Fitting a Minibinder to the Chaperone SecB

A phenylalanine marked the binding site on SecB, a protein-export chaperone, here from Neisseriales. It projected from a strand whose backbone was available for pairing, beside a largely nonpolar loop, with charged residues around the rim. All structures and binding outcomes described here came from computation, and none was measured.

The target sequence: MKIKLIRTFAEEFSLSSLNEDLERDEISFTTFTAASSFSPSRFFIGFNLTLRIEEQNQFAVKYLAEFESDSEATPEVLENNSFVQVNAPAIAYPFLRAFIATIMLNAGYEPPMLPAVNFQALYQKRVSSKNKDNT

The starting minibinder, 88 residues long: DDDDDDDYEYAARIKVDGDTIDLYIYYDDDDDIATAYFDYDGDELIATYNVRDETLRVRDSDDDEVDIPATLEIPIIYLILRKVRRDR

Backbone model:
Amino acid sequence: MKIKLIRTFAEEFSLSSLNEDLERDEISFTTFTAASSFSPSRFFIGFNLTLRIEEQNQFAVKYLAEFESDSEATPEVLENNSFVQVNAPAIAYPFLRAFIATIMLNAGYEPPMLPAVNFQALYQKRVSSKNKDNT
Amino acid sequence: DDDDDDDYEYAARIKVDGDTIDLYIYYDDDDDIATAYFDYDGDELIATYNVRDETLRVRDSDDDEVDIPATLEIPIIYLILRKVRRDR
């Protein structure tokens, strides 16, 4: 399988004030995949990230990367293919890091130091868990 | 003189894939090593981050090395690096 990055974009993002000193999550991070409804060979990798900024602010983003594949992006492929689950996030994540750093800097905040990530390890854990839970 | 357990400080609450994790961090600026303690998926885990070589290793209570998902690794290293920056 071959994949090509087409574009990245923030579907939505916000920087907002928090009014209370409530017990809130300092950081929240998830990833997901989605098929394109208009092209059978395209798919998205998505990141949902929320960061607490300087105690009283929160940054949130839903960041997407669109990929073209040389084959059909079926639900089975999206869930089980390593190019989708490892290579695509590995290509997209540096763009998310750069987006966040740029937004925070231009908004007058210290850019967060988001680390490099090994998406191969994440994929192997998902595959092992599903194989153990076959009922 | 090995009283490292007394130096852990509450660092943050994080949310990863529906799990809520309370993270405790100690940073040793002499060795440039940070250690994070947290409960995850029913286990007590200790993550050790070497700031100089940028490596994270995670061990369970039996001192066995384990893997954690990227969605947990990113928040942990982010909070470690923020503490290192504040303490320098």
């Amino acid at each position: 399988m071959k994949i090509k990055l087409i574009r990245t974009f923030a579907e939505e993002f916000s920087l907002s004030s928090l009014n209370e000193d409530l017990e809130r999550d300092e950081i929240s991070f998830t990833t997901f995949t989605a098929a394109s409804s208009f092209s059978p060979s395209r798919f998205f990798i998505g990141f949902n990230l929320t960061l607490r900024i300087e105690e009283q602010n929160q940054f949130a983003v839903k960041y997407l990367a669109e990929f073209e594949s040389d084959s059909e992006a079926t639900p089975e492929v999206l869930e089980n293919n390593s190019f989708v689950q490892v290579n695509a996030p590995a290509i997209a994540y540096p763009f998310l890091r750069a987006f966040i750093a740029t937004i925070m800097l231009n908004a007058g905040y210290e850019p967060p130091m988001l680390p490099a990530v090994n998406f191969q390890a994440l994929y192997q854990k998902r595959v092992s868990s599903k194989n153990k839970d076959n009922t | 003189d090995d009283d490292d357990d007394d130096d852990y400080e509450y660092a943050a609450r994080i949310k990863v894939d529906g799990d809520t994790i309370d993270l405790y961090i100690y940073y040793d600026d002499d060795d440039d090593i940070a250690t994070a303690y947290f409960d995850y998926d029913g286990d007590e885990l200790i993550a050790t981050y070497n700031v100089r070589d940028e490596t994270l290793r995670v061990r369970d209570s039996d001192d066995d090395e384990v893997d954690i998902p990227a969605t947990l690794e990113i928040p942990i290293i982010y909070l470690i690096l923020r503490k290192v920056r504040r303490d320098r």

The binder's first strand paired with the target backbone at Glu26, Ile27 and Phe29. Its helix lay across target Ile27, Phe29 and the loop from Glu110 to Val117. Each mutant was built on the best design so far, the incumbent, and compared with it.

Y78V changed a binder helix tyrosine that touched target Ile27, Leu51, Pro112 and Leu114. The mutant scored above the starting design and became the incumbent. Valine kept only the Ile27 and Leu114 contacts, but binder Pro75 reached target Phe29, and binder Arg82 hydrogen-bonded to the backbone of target Arg52. The smaller side chain may have let the helix settle more comfortably.

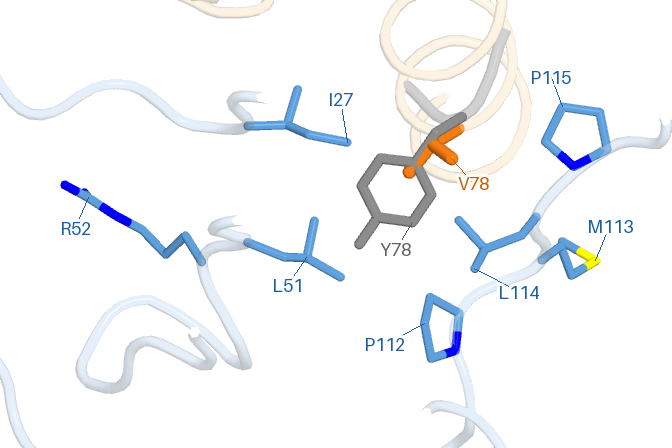
Y78V, with the old side chain gray, the new one orange, and target residues including Ile27, Leu51 and Leu114 blue. Throughout, dashed lines are the polar contacts of just the one model drawn; the text follows the consensus of the predictions, so the two can differ.

K15T+I77V altered a strand lysine that paired with the backbone of target Ile27 and a helix isoleucine resting on target Pro115. Predicted binding was improved, and both mutations were kept. Binder Thr15 hydrogen-bonded to target Asp25 and binder Val77 stayed on Pro115, although binder Val78 lost target Leu114. Threonine generally suits strands, but neither mutation could be credited separately.

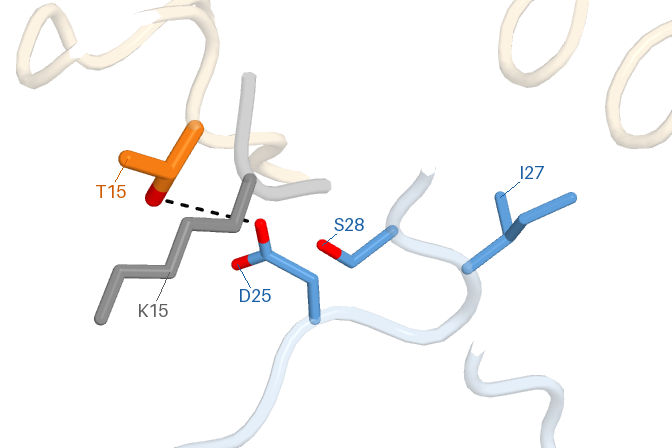
K15T beside target Asp25, Ile27 and Ser28.

L81R replaced a helix leucine that only grazed target Met113. This mutant was predicted to bind more tightly and was carried forward. The arginine lay against target Met113 and Pro115 and hydrogen-bonded to the backbone of Met113 and Leu114. It probably suited this loop because its long stem could cover nonpolar side chains while its tip reached exposed carbonyls.

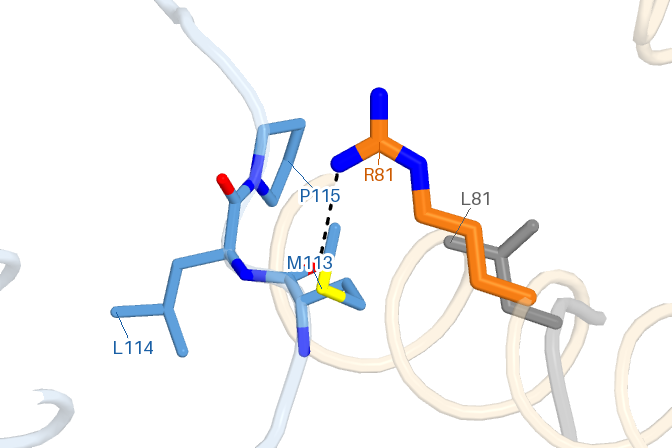
L81R with target Met113, Leu114 and Pro115.

T71N exchanged a helix threonine that sat against target Phe29, Thr30 and Leu122. The mutant ranked far worse and was discarded. Asparagine retained only Phe29. Its polar amide was probably a poor substitute for threonine's branched shape and methyl group on this largely nonpolar patch.

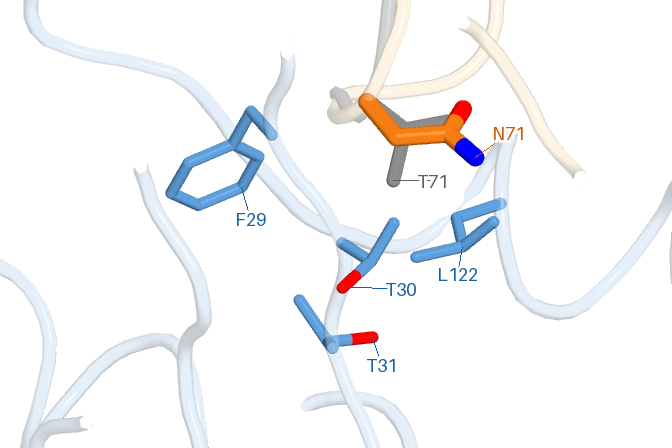
T71N among target Phe29, Thr30, Thr31 and Leu122.

E65D+V78Y shortened a binder loop glutamate with no lasting target contact and restored tyrosine where valine now touched target Ile27, Pro112 and Leu114. The modelled interface deteriorated sharply, so the incumbent stayed. Tyrosine added contacts with target Leu51 and Met113, while binder Ala11 and Asp22 lost target Arg24. The ring may have disturbed the fit elsewhere, although the pair could not show which mutation was responsible.

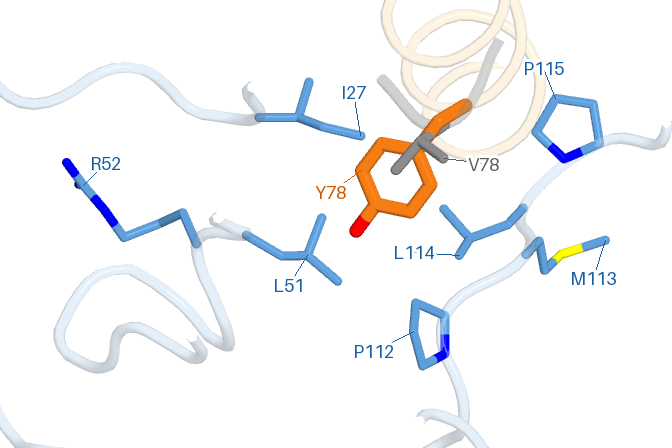
V78Y with target Ile27, Leu51 and the loop from Pro112 to Pro115.

D67I+I74Y changed a loop aspartate that brushed target Ala121 and a helix isoleucine nestled among target Phe29, Tyr93, Pro115 and Val117. The pair scored far below the incumbent and was dropped. Binder Ile67 touched target Lys125, which lost its salt bridge to binder Asp41. Binder Tyr74 kept the old partners and added target Leu114. Crowding by the ring, loss of an acid near the lysine, or both could have been responsible.

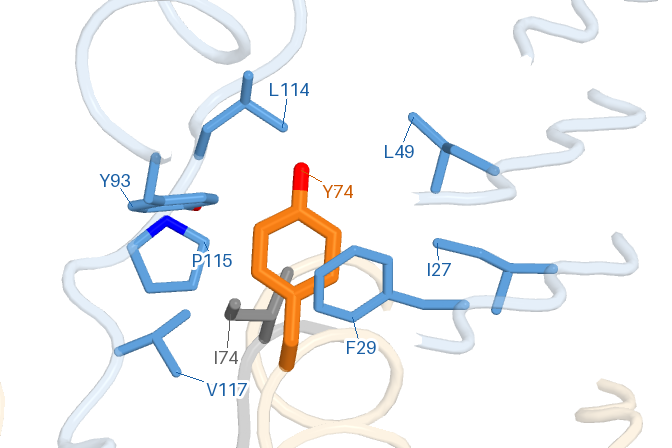
I74Y amid target residues including Phe29, Tyr93, Pro115 and Val117.

R85K substituted a helix arginine that lay against target Glu110 and Met113 and formed a salt bridge with the glutamate. Predicted binding was greatly reduced, and arginine was retained. Lysine preserved the salt bridge but lost the packing. Positive charge alone was apparently insufficient, perhaps because the broad guanidinium group also covered the loop.

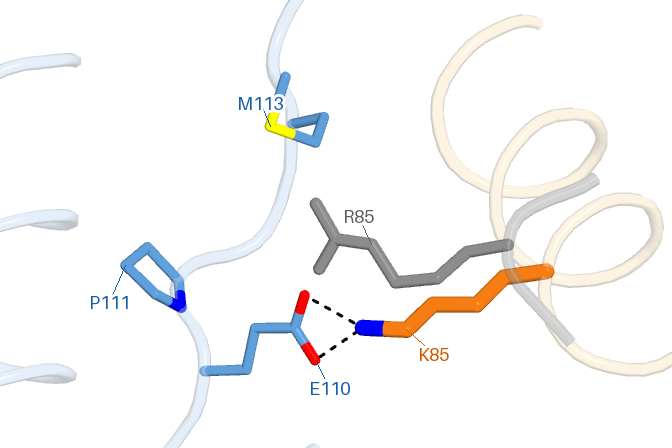
R85K near target Glu110, Pro111 and Met113.

E65D+R82K combined the change at the noncontacting loop glutamate with one at a helix arginine, which formed a salt bridge with target Asp25 and touched target Ile53. The mutant ranked far worse and was set aside. Lysine turned to target Glu26 and the backbone of target Arg52, and binder Tyr10 lost Asp25. This rearrangement may have been costly, but the effect of R82K was not isolated.

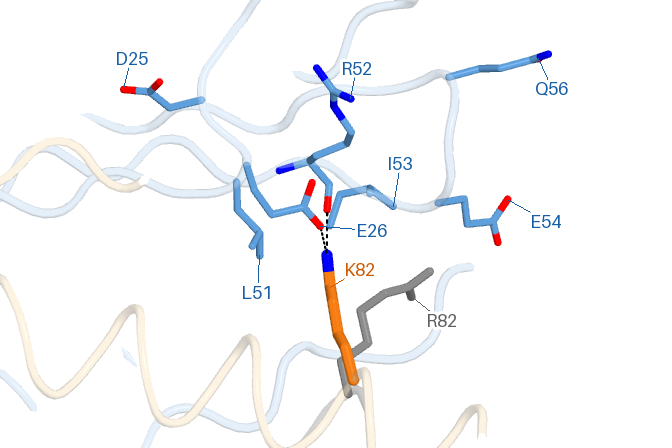
R82K with target residues including Asp25, Glu26, Arg52 and Ile53.

V78Y alone replaced the valine that contacted target Ile27, Pro112 and Leu114. The mutant was predicted to bind far more weakly, so valine stayed. Tyrosine reached target Leu51 and Arg52, hydrogen-bonding to the latter's backbone, but gave up Leu114, while binder Ala11 and Arg13 lost their packing against target Arg24. Together with Y78V, this suggested that a large ring here gained local contacts at the expense of the overall fit.

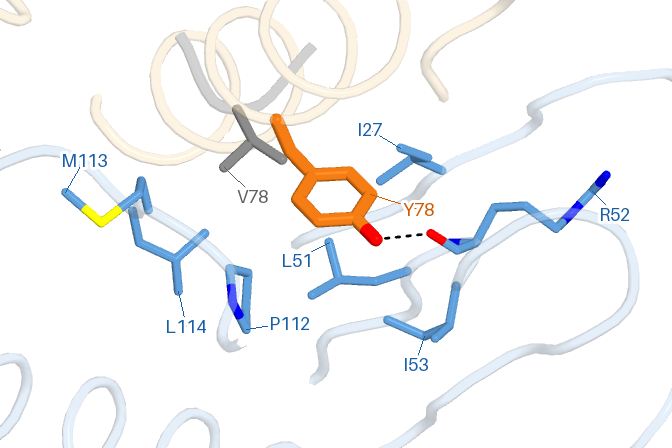
V78Y beside target residues including Ile27, Leu51, Arg52 and Pro112.

T71N+E73Y altered the threonine touching target Phe29, Thr30 and Leu122 and a helix glutamate resting on target Val117. The result fell far below the incumbent and was not kept. Binder Asn71 again held only Phe29, while binder Tyr73 remained on Val117. Since T71N had already been damaging alone, the pair revealed little about the tyrosine.

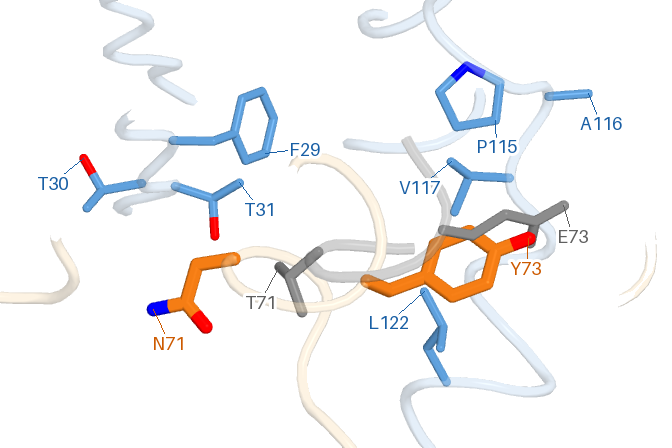
T71N+E73Y with target residues including Phe29, Thr30, Val117 and Leu122.

Y24R+E73R replaced a tyrosine on the binder's second strand, which touched and hydrogen-bonded to target Arg24, and the glutamate on target Val117. The modelled interface deteriorated greatly, and both mutations were rejected. The arginine at binder position 24 found no stable partner, and the one at 73 merely skimmed target Leu122. Lost packing and added positive charge near the target's arginine were both plausible causes.

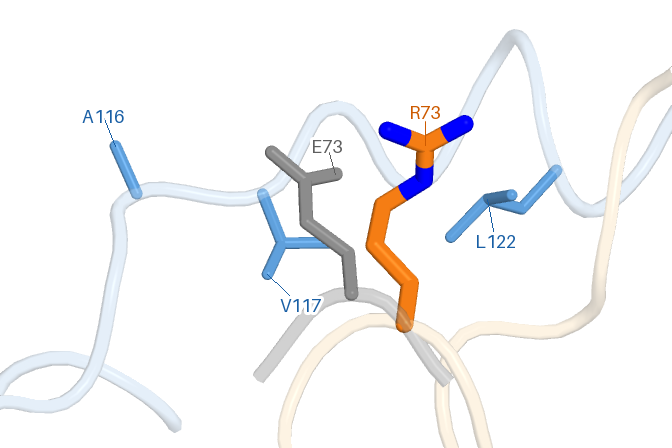
E73R near target Ala116, Val117 and Leu122.

D67A trimmed the loop aspartate that lightly touched target Ala121. Predicted binding was much reduced, leaving the incumbent in place. Alanine contacted target Lys125, but binder Asp41 lost its salt bridge to that lysine, and binder Pro69 left target Leu122. The same bridge had vanished in the mutant carrying D67I, so the aspartate may have helped organize this edge of the interface.

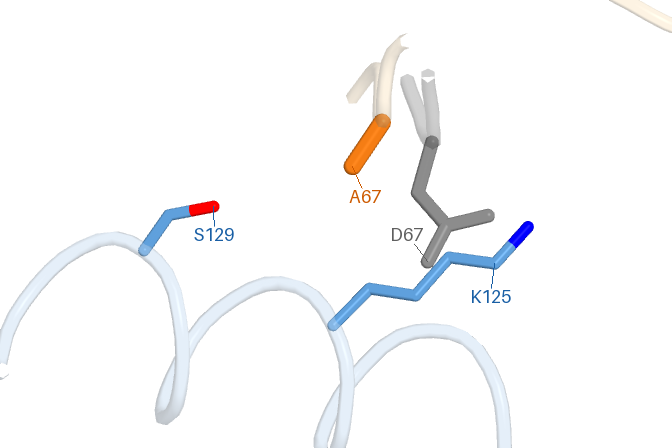
D67A near target Lys125 and Ser129, with the old binder superimposed on the new pose.

E65D by itself removed one methylene from the loop glutamate that had no regular target partner. It ranked far worse and was discarded. Aspartate likewise made no lasting contact, while binder Tyr10 and Ala11 lost target Asp25 and Arg24, respectively. Local contacts did not explain the result, but it showed that E65D could have accounted for the decline of E65D+R82K.

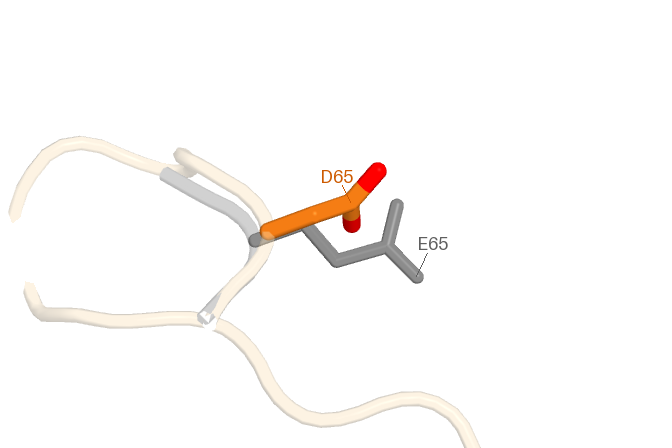
E65D, with no target residue near enough to be drawn.

E73Y alone changed the helix glutamate lying on target Val117. The mutant scored far below the incumbent, which was retained. Tyrosine touched target Pro115 as well as Val117, but the binder shifted, and its Tyr10 and Ala11 lost their target contacts. Since every mutant with tyrosine or arginine here fared poorly, the position may have favored glutamate's size or charge.

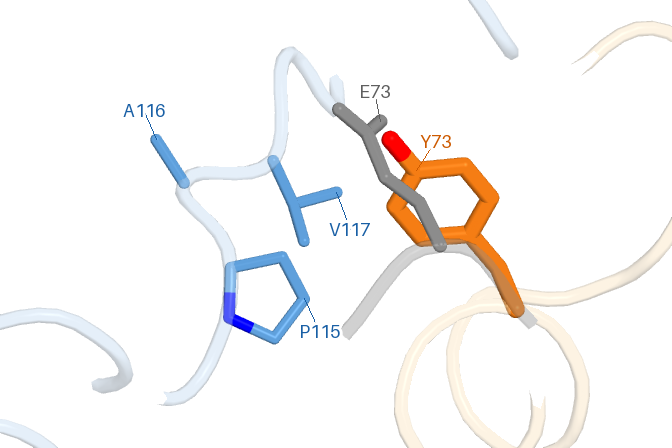
E73Y alongside target Pro115, Ala116 and Val117.

R13Y replaced a first-strand arginine that paired with the backbone of target Asp25 and Ile27 and lay against target Arg24, close to its like charge. The mutant ranked far worse and was dropped. It could not be placed reliably on the target, so its contacts offered no explanation. Removing an apparent charge repulsion had brought no net benefit.

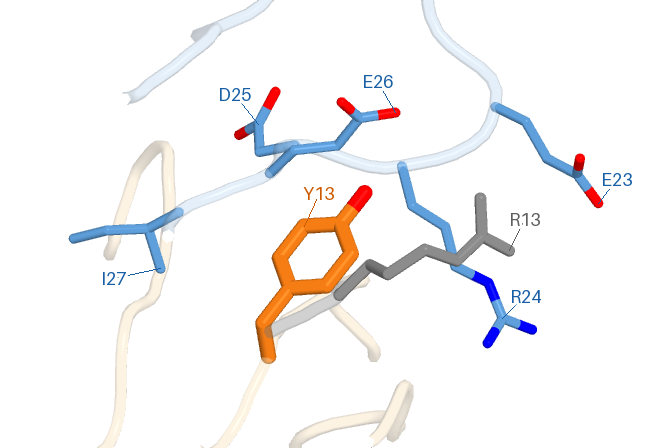
R13Y overlaid on the earlier design's pose, beside target Glu23 through Ile27.

P75A exchanged a helix proline that touched target Ile27 and Phe29. The mutant was predicted to bind more weakly, and proline stayed. Alanine kept Ile27 but lost Phe29, and contacts along the binder's first strand rearranged. Although alanine usually suits helices better, the proline ring probably supplied useful nonpolar surface here.

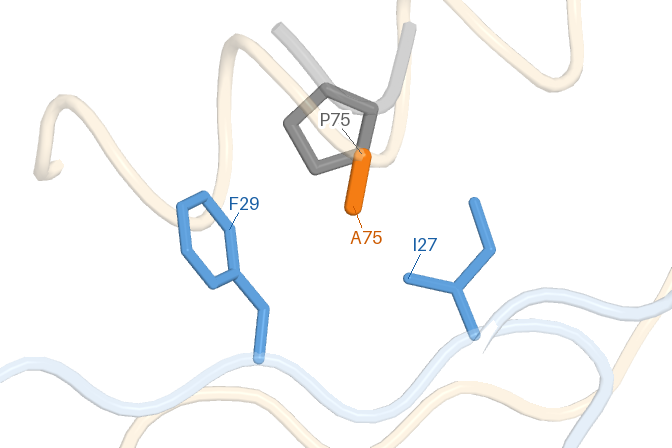
P75A with target Ile27 and Phe29.

L79V shortened a helix leucine that rested on target Ile27. Predicted binding was sharply reduced, and the mutation was rejected. No dependable arrangement of the complex emerged. Valine's shorter reach or lower helix propensity might have mattered, but there were no reliable contacts to support either idea.

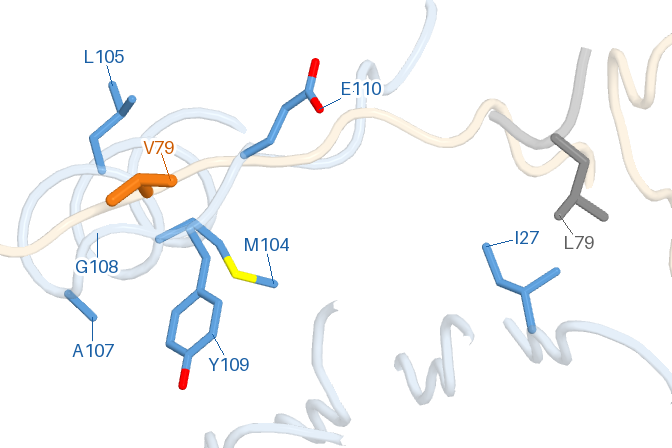
L79V overlaid on the earlier design's pose, with target residues including Ile27, Met104 and Tyr109.

Y10F removed the hydroxyl from a first-strand tyrosine that touched and hydrogen-bonded to target Asp25. The mutant scored below the incumbent and was not adopted. Phenylalanine preserved the packing without the hydrogen bond, suggesting that the hydroxyl had contributed to the interface.

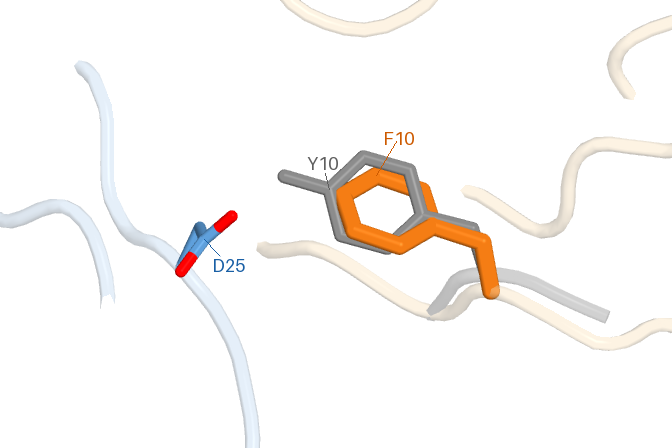
Y10F next to target Asp25.

The best design overall carried Y78V+K15T+I77V+L81R. It ranked far better than the starting design, and its interface was predicted with confidence.

Its sequence: DDDDDDDYEYAARITVDGDTIDLYIYYDDDDDIATAYFDYDGDELIATYNVRDETLRVRDSDDDEVDIPATLEIPIVVLIRRKVRRDR

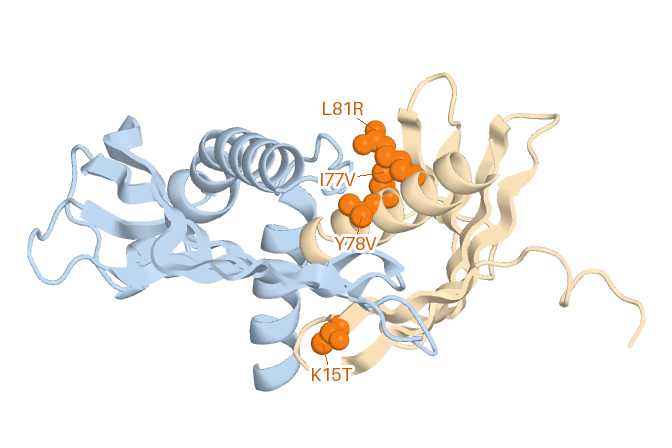
The final complex, with the target pale blue, the binder pale orange, and side chains that differ from the start as orange spheres.

The predictions favored a helix presenting compact, mostly nonpolar side chains to target Ile27, Phe29 and the stretch from Pro112 to Val117. Binder Thr71, Ile74, Pro75, Val77, Val78 and Leu79 formed this face. Farther along, arginine was preferred at binder position 81, where it covered the target loop and bonded to its backbone, and at 85, where it combined packing with a salt bridge to target Glu110. Binder Arg82 paired with target Asp25, though its own contribution remained uncertain.

Beside the helix, the favored design paired a strand with the target backbone through binder Arg13 and Thr15. It offered the hydroxyl of binder Tyr10 to target Asp25, and binder Asp22 and Tyr24 to target Arg24. Binder Glu65 and Asp67 were best left intact despite their scant contacts. The predictions argued against tyrosine at binder positions 13, 73 and 78, and possibly 74, and against asparagine at 71, alanine at 75, valine at 79 and lysine at 85. They favored side chains that let helix and strand fit together over larger ones that merely touched more of the target.